The site on this target poses a mixed chemical problem. Greasy side chains, several of them aromatic, lie close to arginines, and acidic residues sit near an exposed strand edge. A binder needs nonpolar side chains for the first, well-placed charge for the second, and polar groups able to hydrogen-bond to backbone for the third, without bringing the wrong charge to the wrong place. The target is a UmuC domain-containing protein from Alphaproteobacteria, and the binder is a minibinder of 83 residues, mostly helical. All structures and all changes in binding described here are computed predictions; no experiment has confirmed them.

Target sequence: MAVTYRHIIYIYFPYLAASRIYRNAGPSGQPMVFVQSVNGVDRLVACCALACRYGLVAGMRLADARALCPTLHSHSHDAASDLADLHHLALWARRYSPLTGVDERANGIWMDVAGAEHLFGNVRGLMLDCARRLRRSGLRPRFAAAPTCGAAWALAHYARPGIHIVNQPII
Starting binder sequence: DFEEAYEEFKKLLEELLKKMYKFLKKYKKDDDDDDDDDDDDDDGPGGPELSEKEVIKFLKKYPDLDKEFDKFRYEDWARQQRQ

Backbone model:
Amino acid sequence: MAVTYRHIIYIYFPYLAASRIYRNAGPSGQPMVFVQSVNGVDRLVACCALACRYGLVAGMRLADARALCPTLHSHSHDAASDLADLHHLALWARRYSPLTGVDERANGIWMDVAGAEHLFGNVRGLMLDCARRLRRSGLRPRFAAAPTCGAAWALAHYARPGIHIVNQPII
Amino acid sequence: DFEEAYEEFKKLLEELLKKMYKFLKKYKKDDDDDDDDDDDDDDGPGGPELSEKEVIKFLKKYPDLDKEFDKFRYEDWARQQRQ
Repeated sequence: MAVTYRHIIYIYFPYLAASRIYRNAGPSGQPMVFVQSVNGVDRLVACCALACRYGLVAGMRLADARALCPTLHSHSHDAASDLADLHHLALWARRYSPLTGVDERANGIWMDVAGAEHLFGNVRGLMLDCARRLRRSGLRPRFAAAPTCGAAWALAHYARPGIHIVNQPII
Repeated sequence: DFEEAYEEFKKLLEELLKKMYKFLKKYKKDDDDDDDDDDDDDDGPGGPELSEKEVIKFLKKYPDLDKEFDKFRYEDWARQQRQ
């Protein structure tokens, strides 16, 4: 019999704050950034997908961002709402497994779906069902499944967009 | 104490990701035998999007990263349950 490894699924929401704005006010064609004041200086802490394509990145001073992209629309960063959204998403994800958690520092959630994959055919079927439901809600998740959380985290954050599944430990 | 451990883990991860970018740049230069001027589509300003193989290659080079992330995940999950 083949050895069966557990699946840890990490789900990354790179545009979580922007998705909340779109949900509340509808879509916009304007580059959107989220700003926090640090030591008297306004800096970007998050961007929408369009803003990222203009080269706007977290850590950048708002003044520099405006020089690069004069049409940007800035919002005050709402860390409490982002965190609340992540906790709601982790609770929602318990439909797939009781073992879920929030990655508060990286706009992500994880879940350990060992034993639940067969309810959706396999882990890919589970991930496709999850992705479909999240996209209907206006979110743009990036997914990875692996036997360890570190592999799932790294794939979700740094691999090209898509669904990535690693079925064996990386060692 | 948890905050301190998390910041040390994050610092380690950022340092290792910098090493990954340096490694990938070196690998790409060593493979420029065929004068092809690849125009990267200027489509990913939010950082590199790696192939699945490249991410796995990095993880194999730094196996302690995987162990530390699982330890941190357990500690972070336990903290969330106490809230």

In the starting model, binder helix 1 lays L13 on the target's W153 and L17 on Y158. The loop before helix 2 brings E49 to R142, and helix 2 sets V55 and L59 against A154 and its neighbors. Helix 3 places F69 on W153, W77 on W110, and Q80 against V102, where its side chain hydrogen-bonds to the backbone. Each candidate below is compared with the parent sequence, the best design so far.

If one had to sum up D43→Q/K60→Y in a word, the predicted word would be neutral. Loop residue D43 lies only marginally near the target's R53, and Q43 is just as marginal near C52 and V57. On helix 2, K60 packs against I170, while Y60 packs against I171 instead. One modest contact replaces another at each position, which probably explains the small effect. The parent sequence stays as it was.

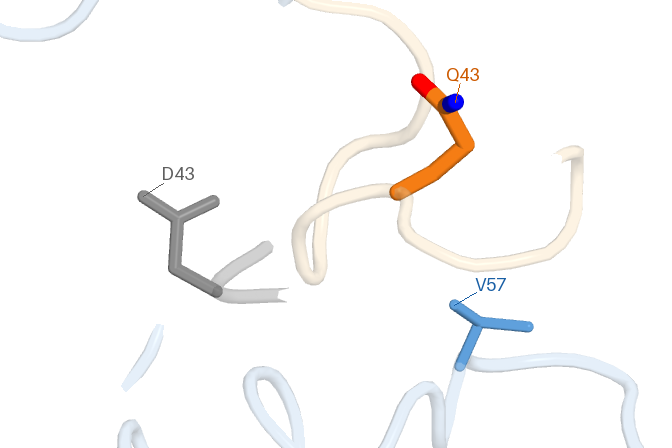
D43→Q in the binder loop, with the old side chain gray, the new one orange and target residue V57 blue. The close-ups each come from a single predicted structure, whose polar contacts are dashed; the description keeps to bonds found in a majority of the models.

Effect on affinity, L13→A/P45→N: none expected. On helix 1, L13 packs on W153, and the much smaller A13 reaches nothing steadily. In the loop, P45 has only marginal contact with C52 and V57, whereas N45 packs on R142 and its side chain hydrogen-bonds to the backbone of H157. The loss on the helix and the gain in the loop may offset each other, but the pair cannot be separated. Neither mutation is carried forward.

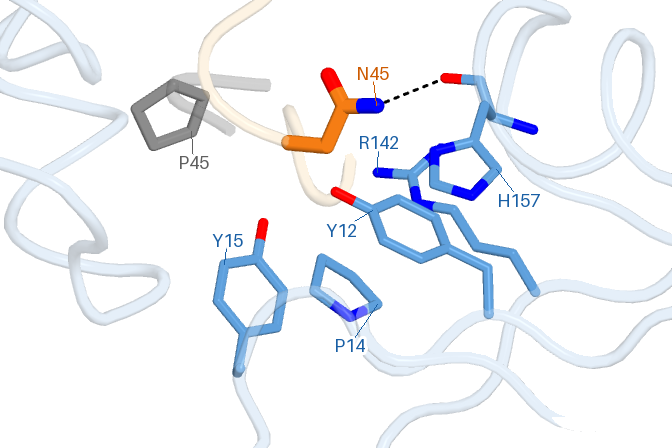
P45→N in the binder loop, shown with target residues Y12, P14, Y15, R142 and H157.

Applied to the parent sequence, P45→K/Q80→E is predicted to disfavor binding. The model places neither new side chain reliably. K45 replaces a proline with little contact to lose, but Q80, on helix 3, had packed on V102 and hydrogen-bonded to its backbone. Losing that anchor is the likelier cost, though K45 arrives at the same time and may contribute. The parent sequence is unchanged.

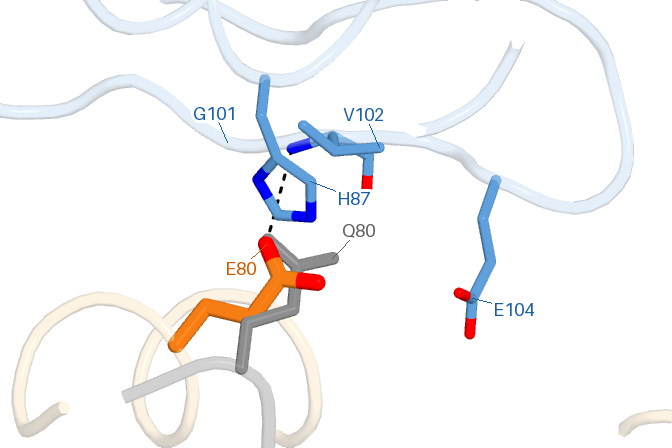
Q80→E on binder helix 3, shown with target residues H87, G101, V102 and E104.

Entry note: the Y21→D/W77→M/Q81→A variant of this binder is predicted to bind the target far more tightly than the parent sequence. Residue 21, on helix 1, has no steady contact before or after. On helix 3, W77 packs only on W110, while M77 packs on L99, T100, W110 and M111. Q81 touches nothing steadily, but A81 packs on L99 and its backbone hydrogen-bonds to R94. A flexible, nonpolar methionine probably suits this mixed surface, though the three mutations were not tested apart. Elsewhere, D70 gains a salt bridge with R6, and R79 loses one with E104. All three mutations enter the new parent sequence.

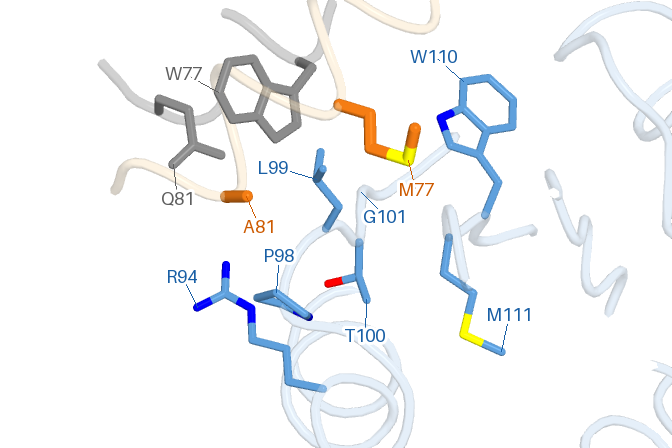
W77→M and Q81→A on binder helix 3, shown with target residues R94, P98, L99, T100, G101, W110 and M111.

In a word, E14→Q/D40→N is predicted to be neutral. E14, on helix 1, has no steady contact, and Q14 packs on Y158. Loop residue D40 touches nothing steadily, and neither does N40. Nearby, E7 gains a salt bridge with R105. These additions do not show up in the predicted binding, and the contacts don't say why. The parent sequence stays.

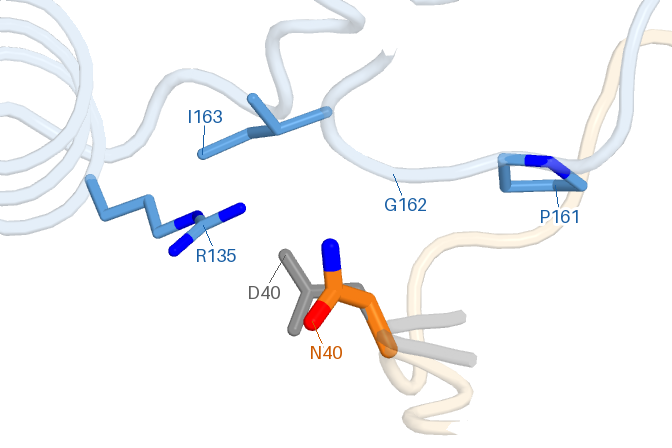
D40→N in the binder loop, shown with target residues R135, P161, G162 and I163.

Effect on affinity, L13→M/E49→R: strongly beneficial, by prediction. On helix 1, L13 packs on R105 and W153, and M13 keeps only W153. In the loop, E49 packs on R160 and P161; R49 packs on both and adds A159, but it also sits close to R142, a like charge. D43 loses its salt bridge with R140, while P45 gains packing on Y15. The contacts do not account for so large a gain, since the charges near R49 argue against it, and the two mutations are not separated. Both are carried forward.

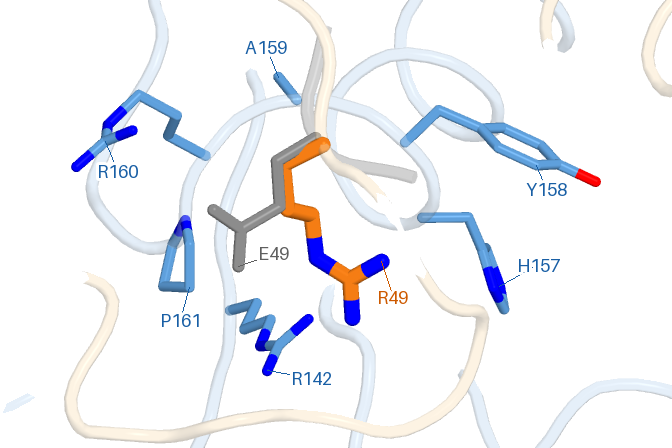
E49→R in the binder loop, shown with target residues R142, H157, Y158, A159, R160 and P161.

Applied to the parent sequence, D41→E/L59→V is predicted to disfavor binding. Loop residue D41 has no steady contact, and E41 only grazes P161. On helix 2, L59 packs on A151, A154 and I170, but V59 keeps only A151. The shorter valine probably fills this nonpolar pocket less well. I56 picks up L155 nearby, evidently without making up the difference. The parent sequence is kept.

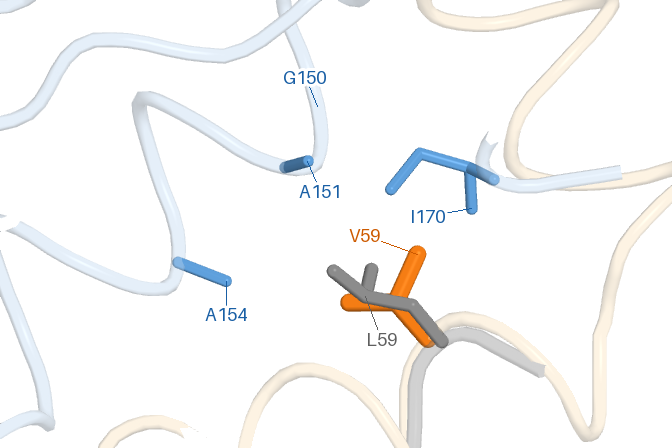
L59→V on binder helix 2, shown with target residues G150, A151, A154 and I170.

Entry note: the L17→E/D42→N/L59→M variant is predicted to bind the target less tightly than the parent sequence. On helix 1, E17 still lies on W153, where L17 was. Loop residue 42 shifts from marginal contact with C52 and P161 to equally marginal contact with Y15. On helix 2, M59 keeps A151 and A154, adds G150 and loses I170. A charged side chain against an aromatic, nonpolar surface is a plausible cause, but L59→M may share the blame. None of the three is adopted.

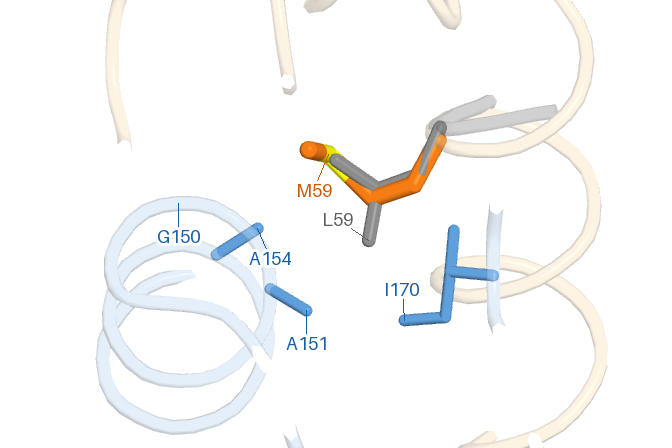
L59→M on binder helix 2, shown with target residues G150, A151, A154 and I170.

For L59→W/P63→W, the one-word summary is worse, and by a large predicted margin. W59 packs on G150, A151, W153 and A154, giving up I170. P63, at the start of helix 3, packs on I171, and W63 turns to I170. Both tryptophans make contact, yet L16 and F69 lose their packing on W153, and K67 loses I171. The likely reason is size: two bulky side chains seem to push neighboring residues out of place. The parent sequence is unchanged.

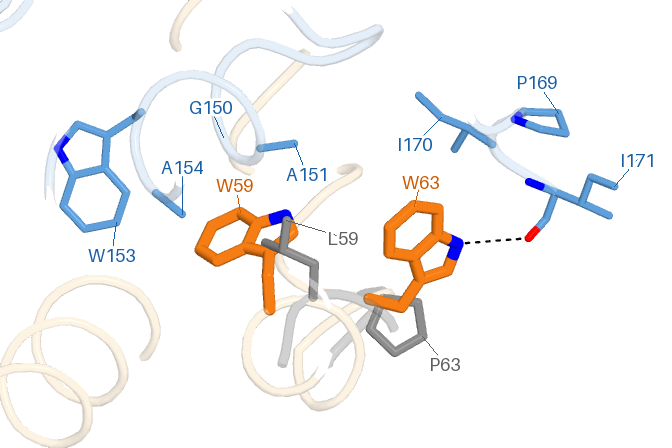
L59→W and P63→W, shown with target residues G150, A151, W153, A154, P169, I170 and I171.

Effect on affinity, L59→V/P63→A/Y74→R: detrimental, by prediction. V59 keeps A151 and I170 but loses A154, while A63 still packs on I171. On helix 3, Y74 packs on R6, I8, D112 and C149 and hydrogen-bonds to D112. R74 forms a salt bridge with D112, packs on I8 and hydrogen-bonds to the backbone of P147, but it sits close to R6. That like charge may offset the new salt bridge. M13, L16 and F69 also lose W153, and the three mutations cannot be ranked by blame. The parent sequence stays.

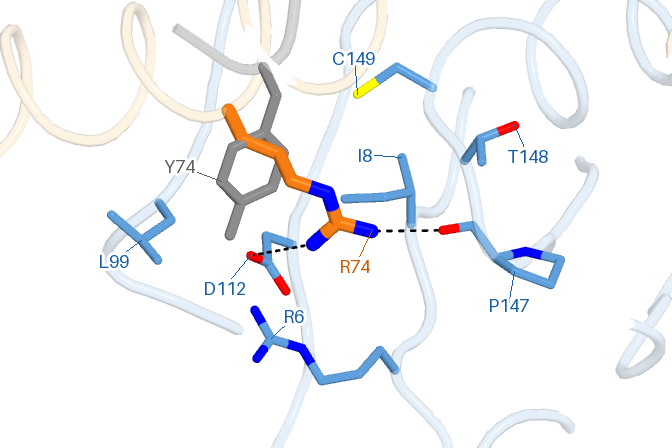
Y74→R on binder helix 3, tested with L59→V and P63→A, shown with target residues R6, I8, L99, D112, P147, T148 and C149.

Applied to the parent sequence, K10→N/V55→I is predicted to favor binding. On helix 1, K10 makes only marginal contact with R105, and N10 hydrogen-bonds to it. On helix 2, I55 packs on the same four residues as V55: A154, L155, Y158 and A159. Replacing a positive lysine with a neutral asparagine beside an arginine probably helps, though the slightly larger isoleucine may contribute too. M13 also gains R105, while L59 loses A154. Both mutations join the parent sequence.

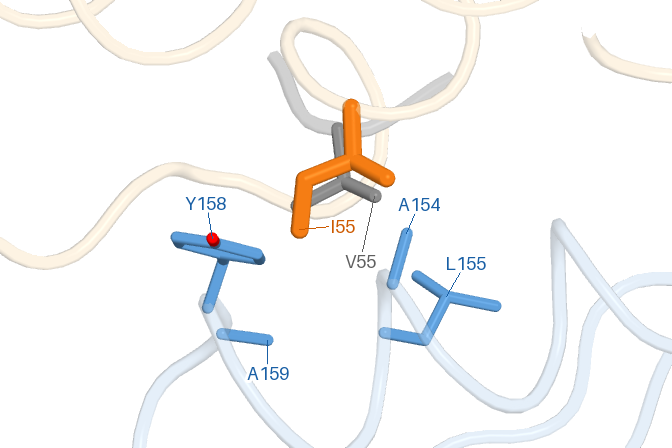
V55→I on binder helix 2, shown with target residues A154, L155, Y158 and A159.

Entry note: the G47→L/E52→K/Y74→R variant is predicted to bind the target less tightly than the parent sequence. In the loop, G47 has no steady contact, and L47 is marginal near Y15 and R142. On helix 2, E52 packs on L155 and H164 and hydrogen-bonds to H164; K52 keeps neither, gaining a hydrogen bond to the backbone of I165. R74 again trades tyrosine's broader packing for a salt bridge with D112 beside R6. The loss of E52's contacts is a reasonable suspect, but not an isolated one. Nothing is carried forward.

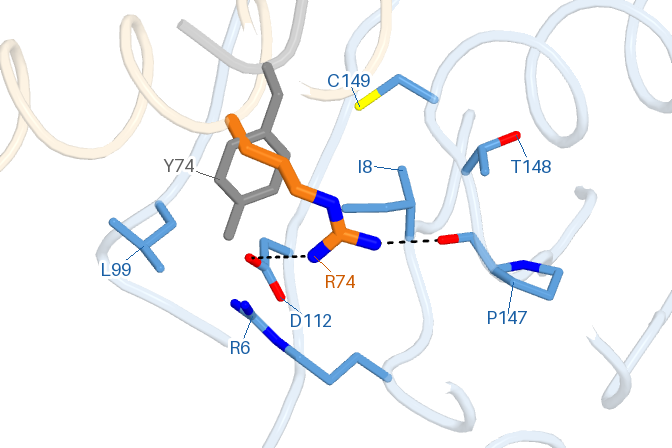
Y74→R on binder helix 3, tested with G47→L and E52→K, shown with target residues R6, I8, L99, D112, P147, T148 and C149.

In a word, L16→F/Y74→R is predicted to be neutral. On helix 1, F16 packs on W153 just as L16 does, one nonpolar side chain standing in for another. R74 makes the same exchange as before, and D70 loses its salt bridge with R6. So Y74→R need not always carry a visible penalty, unless F16 is compensating for it; this pair cannot tell. The parent sequence remains.

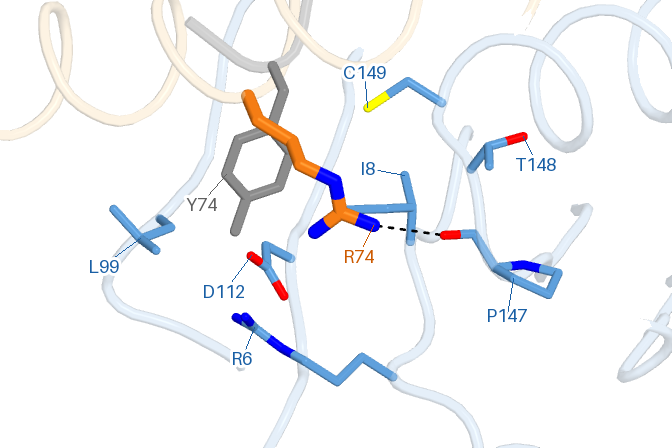
Y74→R on binder helix 3, tested with L16→F, shown with target residues R6, I8, L99, D112, P147, T148 and C149.

Effect on affinity, L24→I/Q80→E: detrimental, by prediction. On helix 1, I24 still packs on Y158, as L24 does. On helix 3, Q80 packs on G101 and V102 and hydrogen-bonds to the backbone of V102. E80 loses all of this, and only its own backbone bonds to R94. R73 also loses its salt bridges with D103 and E104. The lost glutamine contacts are the likelier cause, because position 24 keeps its contact. The parent sequence is kept.

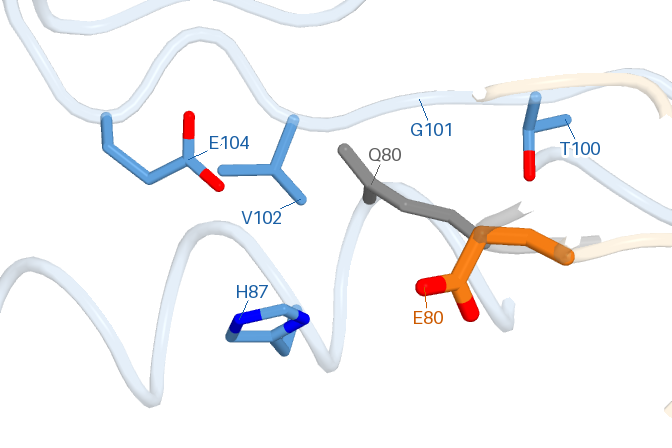
Q80→E on binder helix 3, tested with L24→I, shown with target residues H87, T100, G101, V102 and E104.

Applied to the parent sequence, L24→H/K60→R is predicted to disfavor binding. L24 packs on Y158, but H24 has no steady contact. On helix 2, K60 only grazes I170, while R60 packs on it and hydrogen-bonds to Q168 and to the backbone of P169. Meanwhile N10 loses its hydrogen bond to R105, and L16 loses W153. Swapping a nonpolar leucine for a polar histidine probably costs more than R60 returns. Neither mutation is adopted.

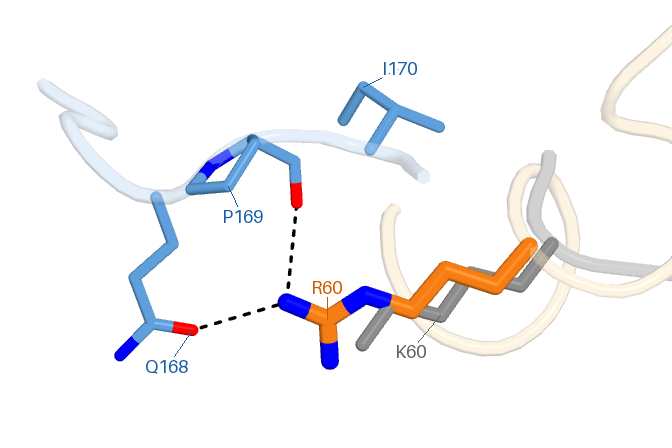
K60→R on binder helix 2, shown with target residues Q168, P169 and I170.

Entry note: the P45→D/Y74→R variant is predicted to bind the target less tightly than the parent sequence. Loop residue P45 now packs on P14, Y15 and C52, and D45 gives that up for a salt bridge with R142. R74 repeats its exchange beside R6. F69 loses W153, and R73 loses its salt bridges with D103 and E104. Trading nonpolar packing for charge pairing looks unprofitable here, though the two positions are not separated. The parent sequence stands.

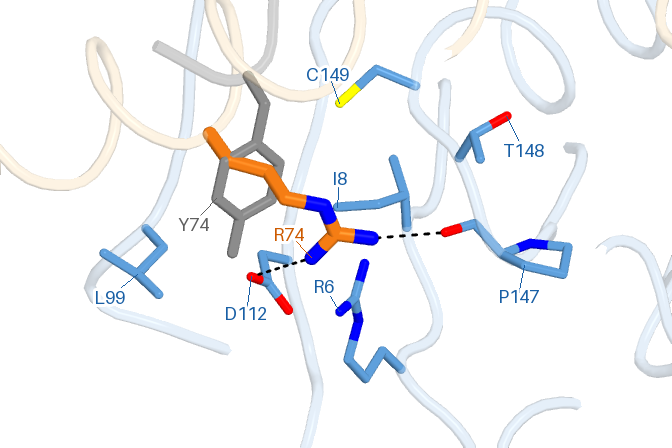
Y74→R on binder helix 3, tested with P45→D, shown with target residues R6, I8, L99, D112, P147, T148 and C149.

For R49→K/R73→D/Y74→E, the one-word summary is worse, again by a large predicted margin. None of the three new side chains is placed reliably. In the parent sequence, R49 packs on R160, Y74 packs on R6, I8, L99, D112 and C149, and R73 forms salt bridges with D103 and E104 while packing on W110 and C149. Putting acids at 73 and 74, near acidic target residues, probably causes repulsion, though K49 cannot be excluded as a contributor. The parent sequence is unchanged.

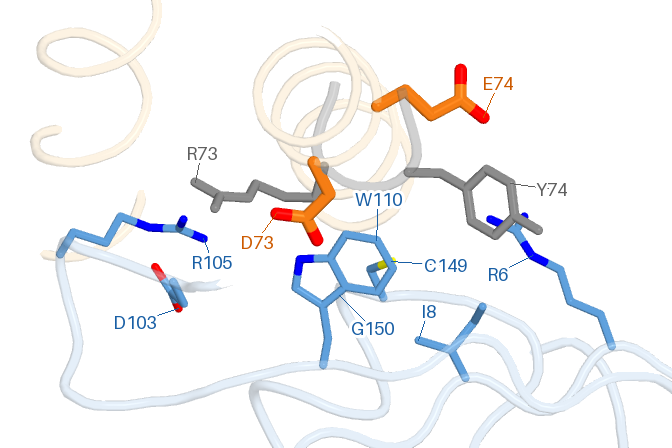
R73→D and Y74→E on binder helix 3, shown with target residues R6, I8, D103, R105, W110, C149 and G150.

Effect on affinity, L59→V/Y74→R: detrimental, by prediction. Here L59 packs only on A151, and V59 packs on A151 and I170, so the contacts at 59 show no loss. R74 again exchanges packing for a salt bridge with D112 near R6. Elsewhere, N10 loses R105, F69 loses W153, and R73 loses D103. These scattered losses fit the result, but they do not show which mutation is responsible. The parent sequence is kept.

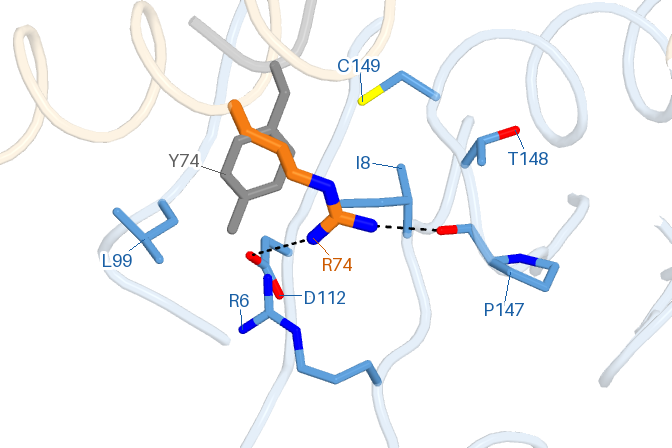
Y74→R on binder helix 3, tested with L59→V, shown with target residues R6, I8, L99, D112, P147, T148 and C149.

The best design overall is therefore the parent sequence that carries K10→N, L13→M, Y21→D, E49→R, V55→I, W77→M and Q81→A. It is predicted to bind far more tightly than the starting design.

Final binder sequence: DFEEAYEEFNKLMEELLKKMDKFLKKYKKDDDDDDDDDDDDDDGPGGPRLSEKEIIKFLKKYPDLDKEFDKFRYEDMARQARQ

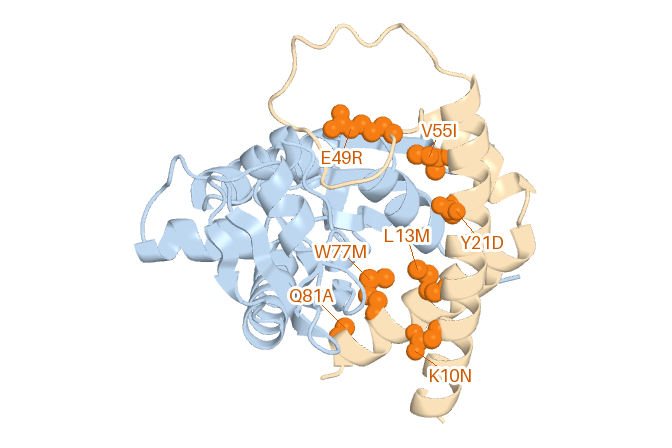
The whole final complex, with the target pale blue, the binder pale orange, and the side chains that differ from the start as orange spheres.

What does this target want from a binder? Around W153 and Y158, the predictions favor nonpolar side chains on helix 1: methionine at 13, leucine at 17 and 24, and leucine at 16, where phenylalanine also seems tolerated. Glutamate at 17 and histidine at 24 both appear in weaker candidates. Asparagine at 10 suits R105. On helix 2, isoleucine at 55 and leucine at 59 serve the nonpolar patch; valine, methionine and tryptophan at 59 all came with weaker predictions, though never alone. Glutamate at 52 is worth keeping for H164.

Helix 3 carries the polar work. Arginine at 73 answers D103 and E104, glutamine at 80 holds the backbone of V102, and tyrosine at 74 combines packing with a hydrogen bond to D112. Glutamate at 80 fared worse both times, and arginine at 74 never brought a gain. Methionine at 77 and alanine at 81 suit the surface around L99. In the loop, proline at 45 and arginine at 49 are favored, the latter for reasons the contacts leave unclear. Above all, the predictions advise against placing acids beside D103 and D112, charge against W153, or excess bulk at 59 and 63.